Scientist: The target is a lipoyl-binding domain-containing protein from the Terrabacteria group, possibly just one domain of it. Its sequence is MTEIIVPSLGMSGMDVTITAWFKEEGDAVEKGEPLFEITTEKLNQEIESPESGVLKKICKKEGDTAAVGELIAIIE

The starting design is a helical minibinder of 85 residues: SREERAEAAREARRVKERLEELGRLIREHGLEHLAHASRKIRSLILYTERVIRKASAEKLEAAVERGRRMIGRIREVIEEAIRAQ

Co-folded model of the target and the binder:
């Protein structure tokens, strides 16, 4: 089980917004494959899967905000 | 609207076609070592197909804009790799 969390981007205390999911629950994913996009005031970044597996659960949907370290998704 | 969705879907299909062209450029120039770019292209093609099938016009429009941005970034990577050969 692999937890996908909001990464530290050097911007402590700043929430990110999930602007797109490129995968759906139940999808097979590969290590290094883009999963979703996060944004802040000046940053767009694709977050890639750290492991291969299945995207079991999406905890933060498109449009949601999340703080650094917050759980976004689970890969198993 | 139905008309807005149809137009956005057409634009999304063009984005998909551009991504497919980038994949062909990688193969034609022997750039298969660009694994990160290749995975990104494949993932974006699949995502684009999914949104064309079932997303609202608003989501399609956002996907088109994102796709155009990503195509630009990926093309730069490919062009730089071609020049380095």
């Amino acid at each position: 089980m692999t937890e996908i969390i909001v990464p530290s981007l050097g911007m402590s205390g700043m929430d990110v917004t999930i602007t797109a999911w490129f995968k759906e629950e139940g999808d097979a994913v590969e290590k290094g494959e883009p999963l979703f996009e996060i944004t802040t005031e000046k940053l767009n970044q694709e977050i890639e899967s750290p492991e291969s597996g299945v995207l079991k659960k999406i905890c933060k949907k498109e449009g949601d905000t999340a703080a650094v370290g917050e759980l976004i998704a689970i890969i198993e | 609207s139905r008309e807005e969705r149809a137009e956005a879907a057409r634009e999304a299909r063009r984005v998909k076609e551009r991504l497919e062209e980038l994949g062909r450029l990688i193969r034609e120039h022997g750039l298969e070592h660009l694994a990160h770019a290749s995975r990104k292209i494949r993932s974006l093609i699949l995502y684009t197909e999914r949104v064309i099938r079932k997303a609202s016009a608003e989501k399609l429009e956002a996907a088109v804009e994102r796709g155009r941005r990503m195509i630009g970034r990926i093309r730069e990577v490919i062009e730089e790799a071609i020049r380095a050969q």

What is the site like?

Colleague: It spans strands and loops, with target F22 and P34 offering nonpolar surface among glutamates such as E24, E30, E33, E37, E46 and E48. The binder's second and third helices face it. None of these binders has been made or assayed, so structures and outcomes alike are computed.

Scientist: Binder S43, in helix 2, hydrogen-bonds to target E33 and rests against E33 and P34. Would I regret ordering S43T?

Colleague: No, predicted binding improves greatly, and this variant becomes the template for further substitutions. Threonine keeps those contacts, and its extra methyl probably fits the surface more snugly. Binder R50 also trades a salt bridge with target D27 for a hydrogen bond to the W21 backbone.

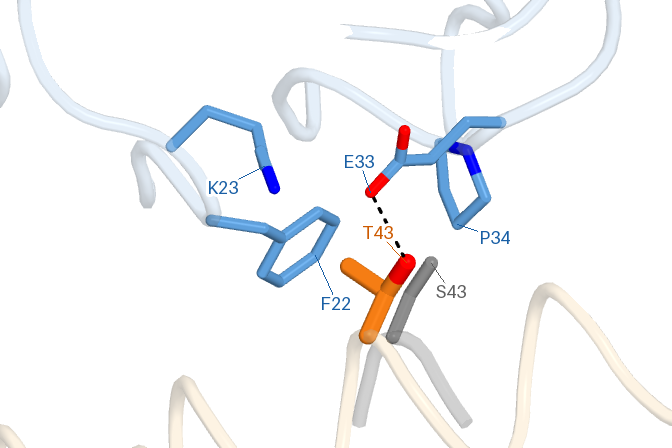
S43T near target F22, K23, E33 and P34, with the old side chain gray, the new one orange and target residues blue. Dashes in these pictures mark polar contacts in a single prediction; the text follows the consensus of the predictions, so the two can differ.

Scientist: Binder K40 lies against target P34. Does K40R help, or is it a liability?

Colleague: It's a predicted liability, so lysine stays. Arginine forms a salt bridge with target E46, but binder R73 loses its own, suggesting that the two compete for one partner.

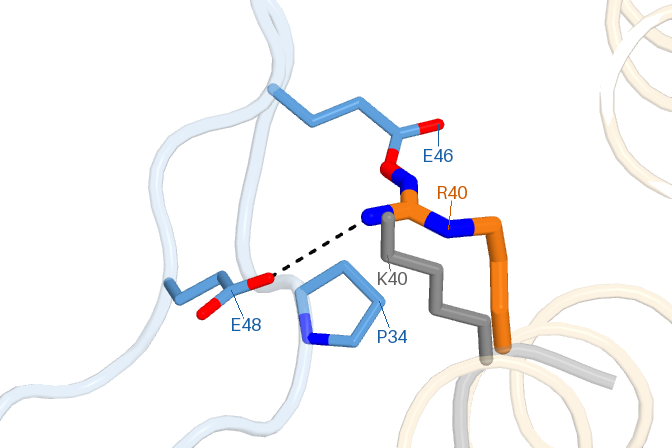
K40R beside target P34, E46 and E48.

Scientist: Binder L44 touches target F22. With L44F, how would the binder fare?

Colleague: Likely on par with the template, which stays. The ring reaches target P34 as well as F22, and new polar contacts appear elsewhere, but binder Y47 loses touch with target W21. The changes may offset each other.

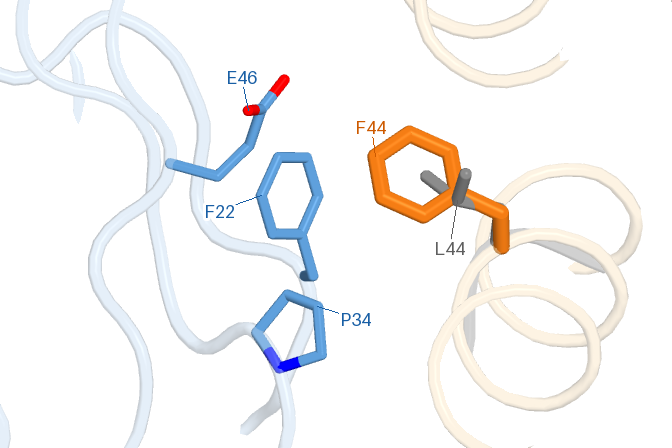
L44F beside target F22, P34 and E46.

Scientist: Binder K54 has no steady contact in the template. K54F would impair recognition: true?

Colleague: Not true; predicted recognition holds steady, and lysine stays. Phenylalanine finds no lasting partner either, though the modelled pose differs, which these contacts don't explain.

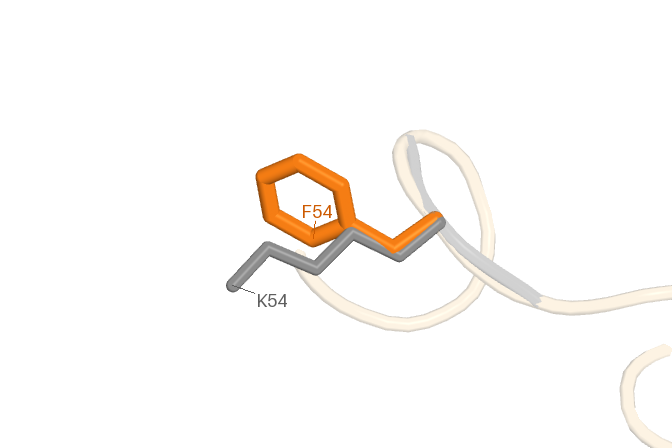
K54F, with the old binder laid onto the new pose and no target residue close enough to draw.

Scientist: Binder R39, in helix 2, lies against target E30 and hydrogen-bonds to the K31 backbone. Does R39L bring stronger binding?

Colleague: Yes, far stronger in the prediction, making this the template. Leucine nestles against target E30, G32 and E33, and binder H36 gains a hydrogen bond to the G32 backbone. Despite its charge, this loop seems to suit a nonpolar group covering its backbone and side-chain carbons.

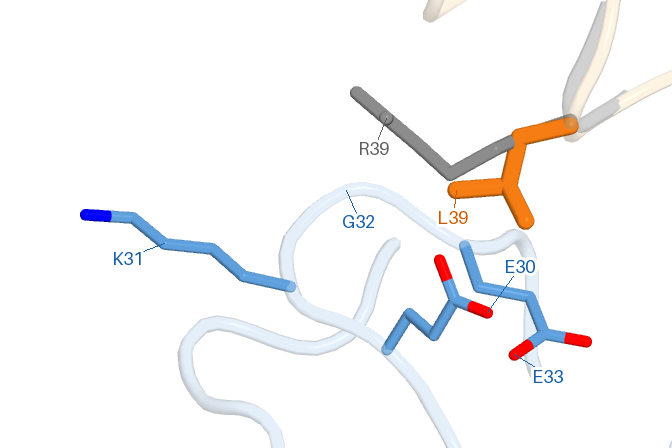
R39L beside target E30, K31, G32 and E33.

Scientist: Binder R69, in helix 3, forms a salt bridge with target E37. Would I regret R69M?

Colleague: Probably; computed binding worsens, so arginine stays. Methionine makes no stable contact, and binder R73's bridge to target E46 goes too. This acidic patch apparently wants positive charge.

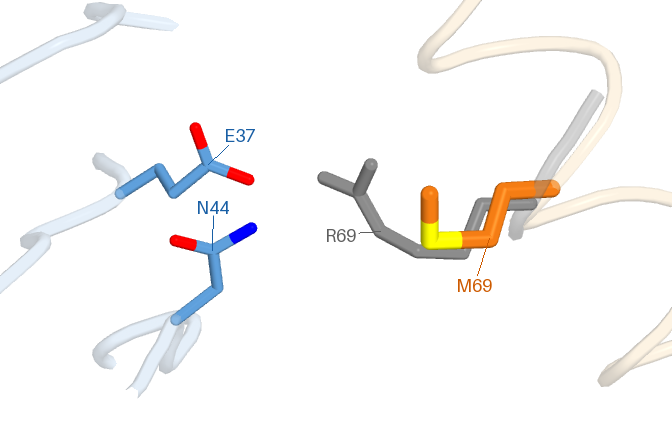
R69M near target E37 and N44.

Scientist: Binder R14, in helix 1, has no regular target partner. Is R14E a help or a liability?

Colleague: Neither; it's predicted to be neutral and isn't kept. Glutamate also makes no contact, so the reversed charge is probably too distant to matter.

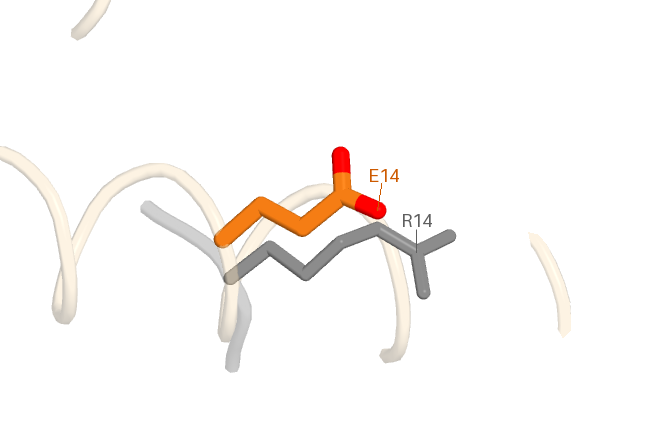
R14E, with no target residue close enough to draw.

Scientist: In the current template, binder L44 lacks a steady contact. How would L44F fare now?

Colleague: Likely better, and it joins the template. The ring meets target F22 and P34, although binder H36, Y47 and M70 each lose a packing contact. The same substitution was neutral before R39L; perhaps it now fills a gap that leucine leaves open.

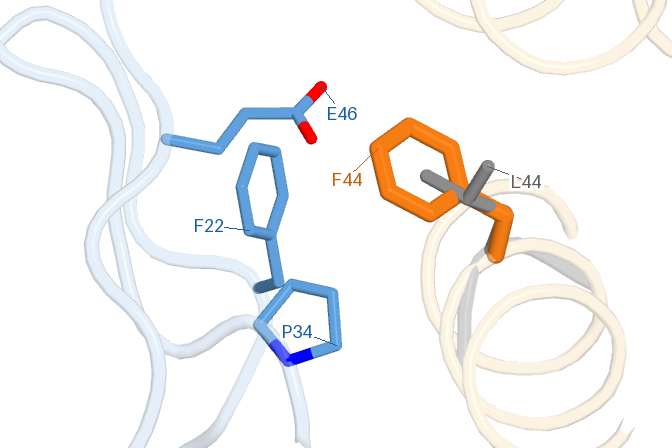
L44F in the L39 background, beside target F22, P34 and E46.

Scientist: Binder T43 hydrogen-bonds to target E33 and sits against E33 and P34. Is it true that T43N would impair recognition?

Colleague: True, and severely, by prediction; threonine stays. The variant has no reliable pose, so its contacts can't be read. Asparagine may be too long and polar for a spot that accepts serine and prefers threonine.

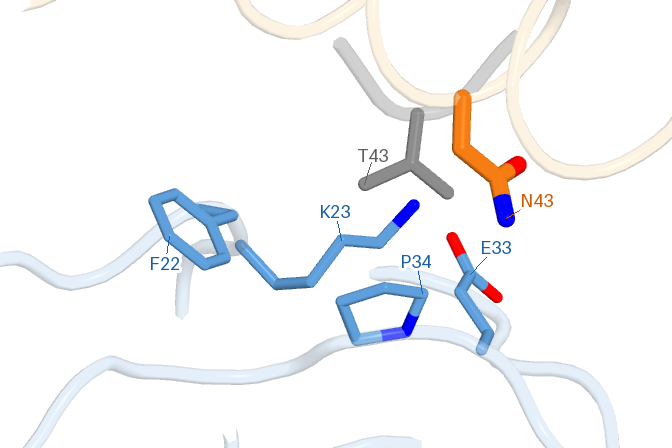
T43N near target F22, K23, E33 and P34.

Scientist: Binder K59, in helix 3, pairs with target E62. Does K59N strengthen binding?

Colleague: No, predicted binding matches the template, which stays. The salt bridge disappears with nothing replacing it, so it probably contributes little.

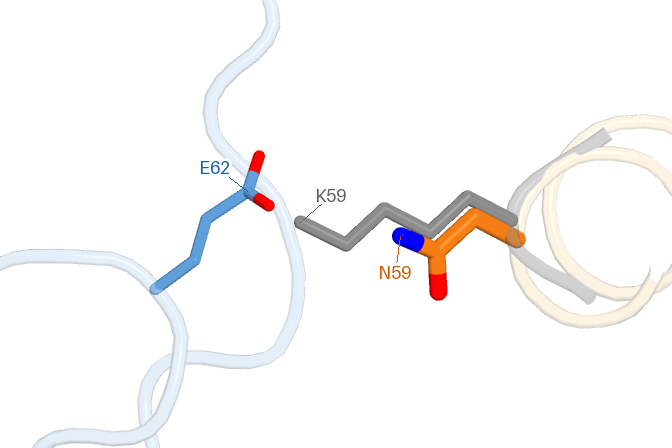
K59N near target E62.

Scientist: Binder H36 touches target G32 and hydrogen-bonds to its backbone and to E48. Would I regret H36F?

Colleague: Probably; predicted binding gets far worse, so histidine stays. Phenylalanine makes no lasting contact, presumably because its ring lacks nitrogens for those bonds. Binder F44 also loses target P34, and binder R50 its bond to target W21.

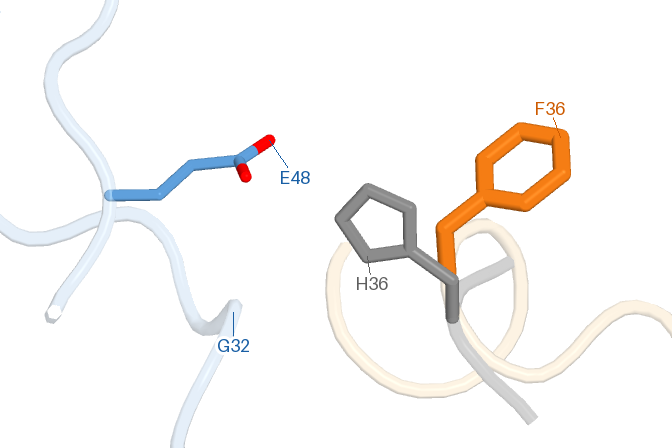
H36F near target G32 and E48.

Scientist: Binder Y47 leans on target F22. Does Y47F improve binding or hurt it?

Colleague: It's predicted to hurt, so tyrosine stays. The ring still meets F22, but binder R50 exchanges its hydrogen bonds to the target's W21 and F22 backbone for a salt bridge with D27. The hydroxyl may help position that arginine.

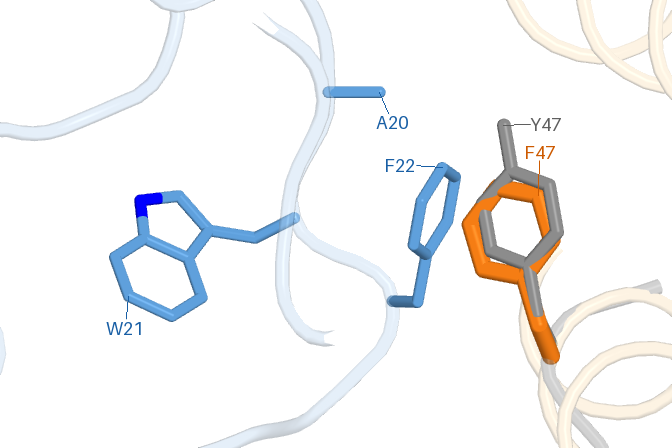
Y47F beside target A20, W21 and F22.

Scientist: Binder F44 covers target F22 and P34. How would F44Q fare?

Colleague: Likely worse than the template, which keeps phenylalanine. Glutamine finds no steady partner. Binder R50 again picks up target D27 while losing W21, and binder R66 loses target T19 and A20. This nonpolar patch seems poorly served by a flexible amide.

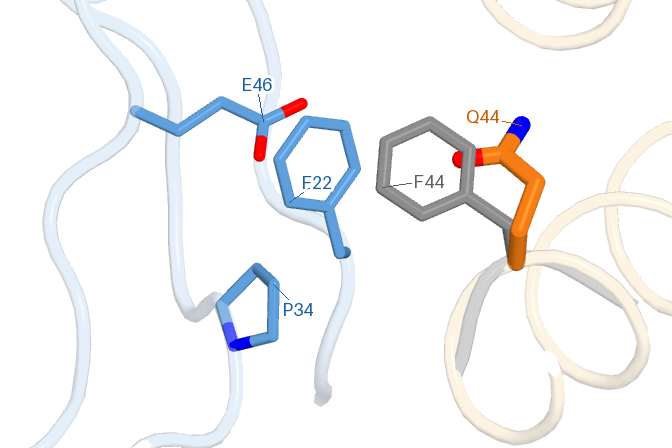
F44Q near target F22, P34 and E46.

Scientist: Binder R50 hydrogen-bonds to the backbone of target W21 and F22 and lies along E24. R50L would impair recognition: true?

Colleague: True, predicted recognition suffers greatly, and arginine stays. No dependable pose emerges. Leucine's side chain can't donate hydrogen bonds, so an anchor is probably lost.

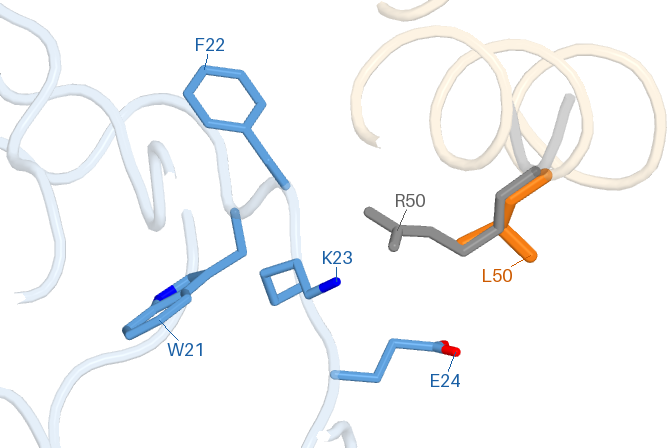
R50L laid onto the earlier design's pose, near target W21, F22, K23 and E24.

Scientist: Binder L39 sits against target E30, G32 and E33. Does L39A give stronger binding?

Colleague: No, modelled binding weakens sharply, so leucine stays. Alanine only grazes E30 and E33, and binder H36 loses its hydrogen bonds to target G32 and E48. Leucine's bulk probably both covers the loop and steadies the histidine.

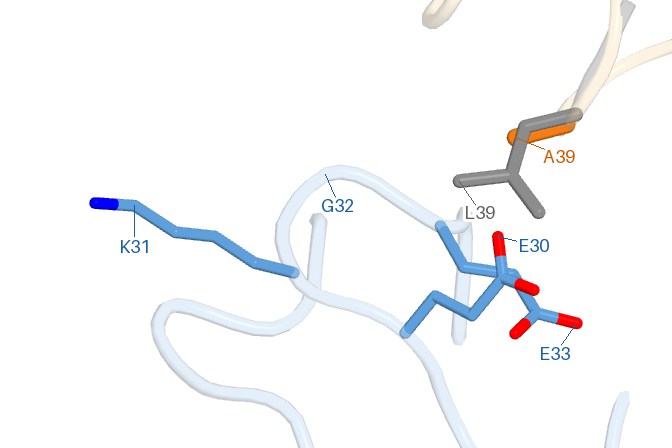
L39A beside target E30, K31, G32 and E33.

Scientist: Back at binder R50, with its bonds to the target's W21 and F22 backbone and its contact with E24, would I regret R50H?

Colleague: Probably; predicted binding is far worse, and arginine stays. Again the pose is uncertain. Histidine can donate hydrogen bonds, but is shorter and mostly uncharged, so arginine's reach and charged, multiple-donor tip likely matter.

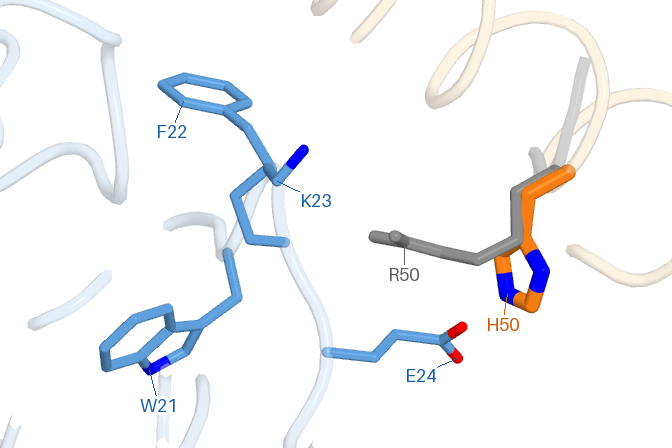
R50H laid onto the earlier design's pose, near target W21, F22, K23 and E24.

Scientist: Binder K59 still bridges to target E62. Is K59H an improvement or a liability?

Colleague: Neither, by prediction, so lysine stays. Histidine just brushes E62, which, like the asparagine result, suggests a dispensable bridge.

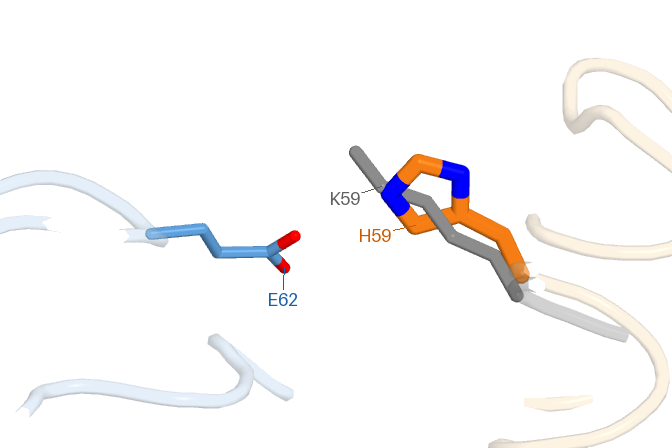
K59H near target E62.

Scientist: Which design comes out best overall?

Colleague: The one carrying R39L, S43T and L44F, with a confidently modelled interface and far better predicted binding than the start: SREERAEAAREARRVKERLEELGRLIREHGLEHLAHASLKIRTFILYTERVIRKASAEKLEAAVERGRRMIGRIREVIEEAIRAQ

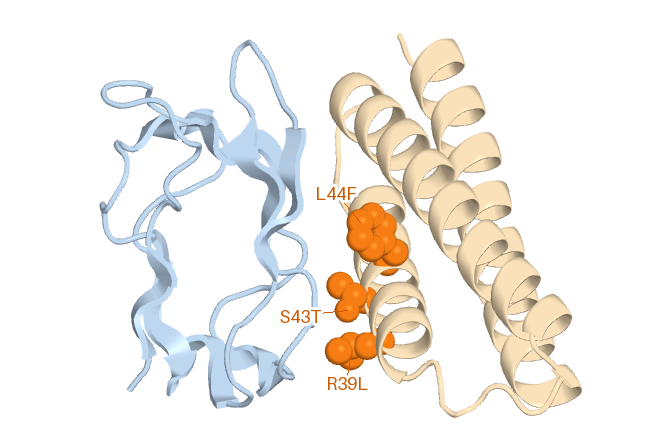
The final complex, target pale blue and binder pale orange, with side chains that differ from the start as orange spheres.

Scientist: What does this target want from a binder?

Colleague: The predictions favor a close-fitting helix 2: leucine at 39 over the target's E30–E33 loop, threonine at 43 against E33 and P34, and phenylalanine at 44 and tyrosine at 47 against F22. Flanking these, binder H36 and R50 supply hydrogen bonds to the target backbone. On helix 3, they favor keeping R69 opposite target E37, alongside the salt bridges from binder R66 and R73, while positions 14, 54 and 59 tolerate the substitutions tried.

They disfavor shrinking binder position 39, putting amides at 43 or 44, removing hydrogen-bonding groups at 36, 47 or 69, and shortening 50. Even on this acidic surface, a new salt bridge like that from K40R can be a poor trade when it displaces an existing one.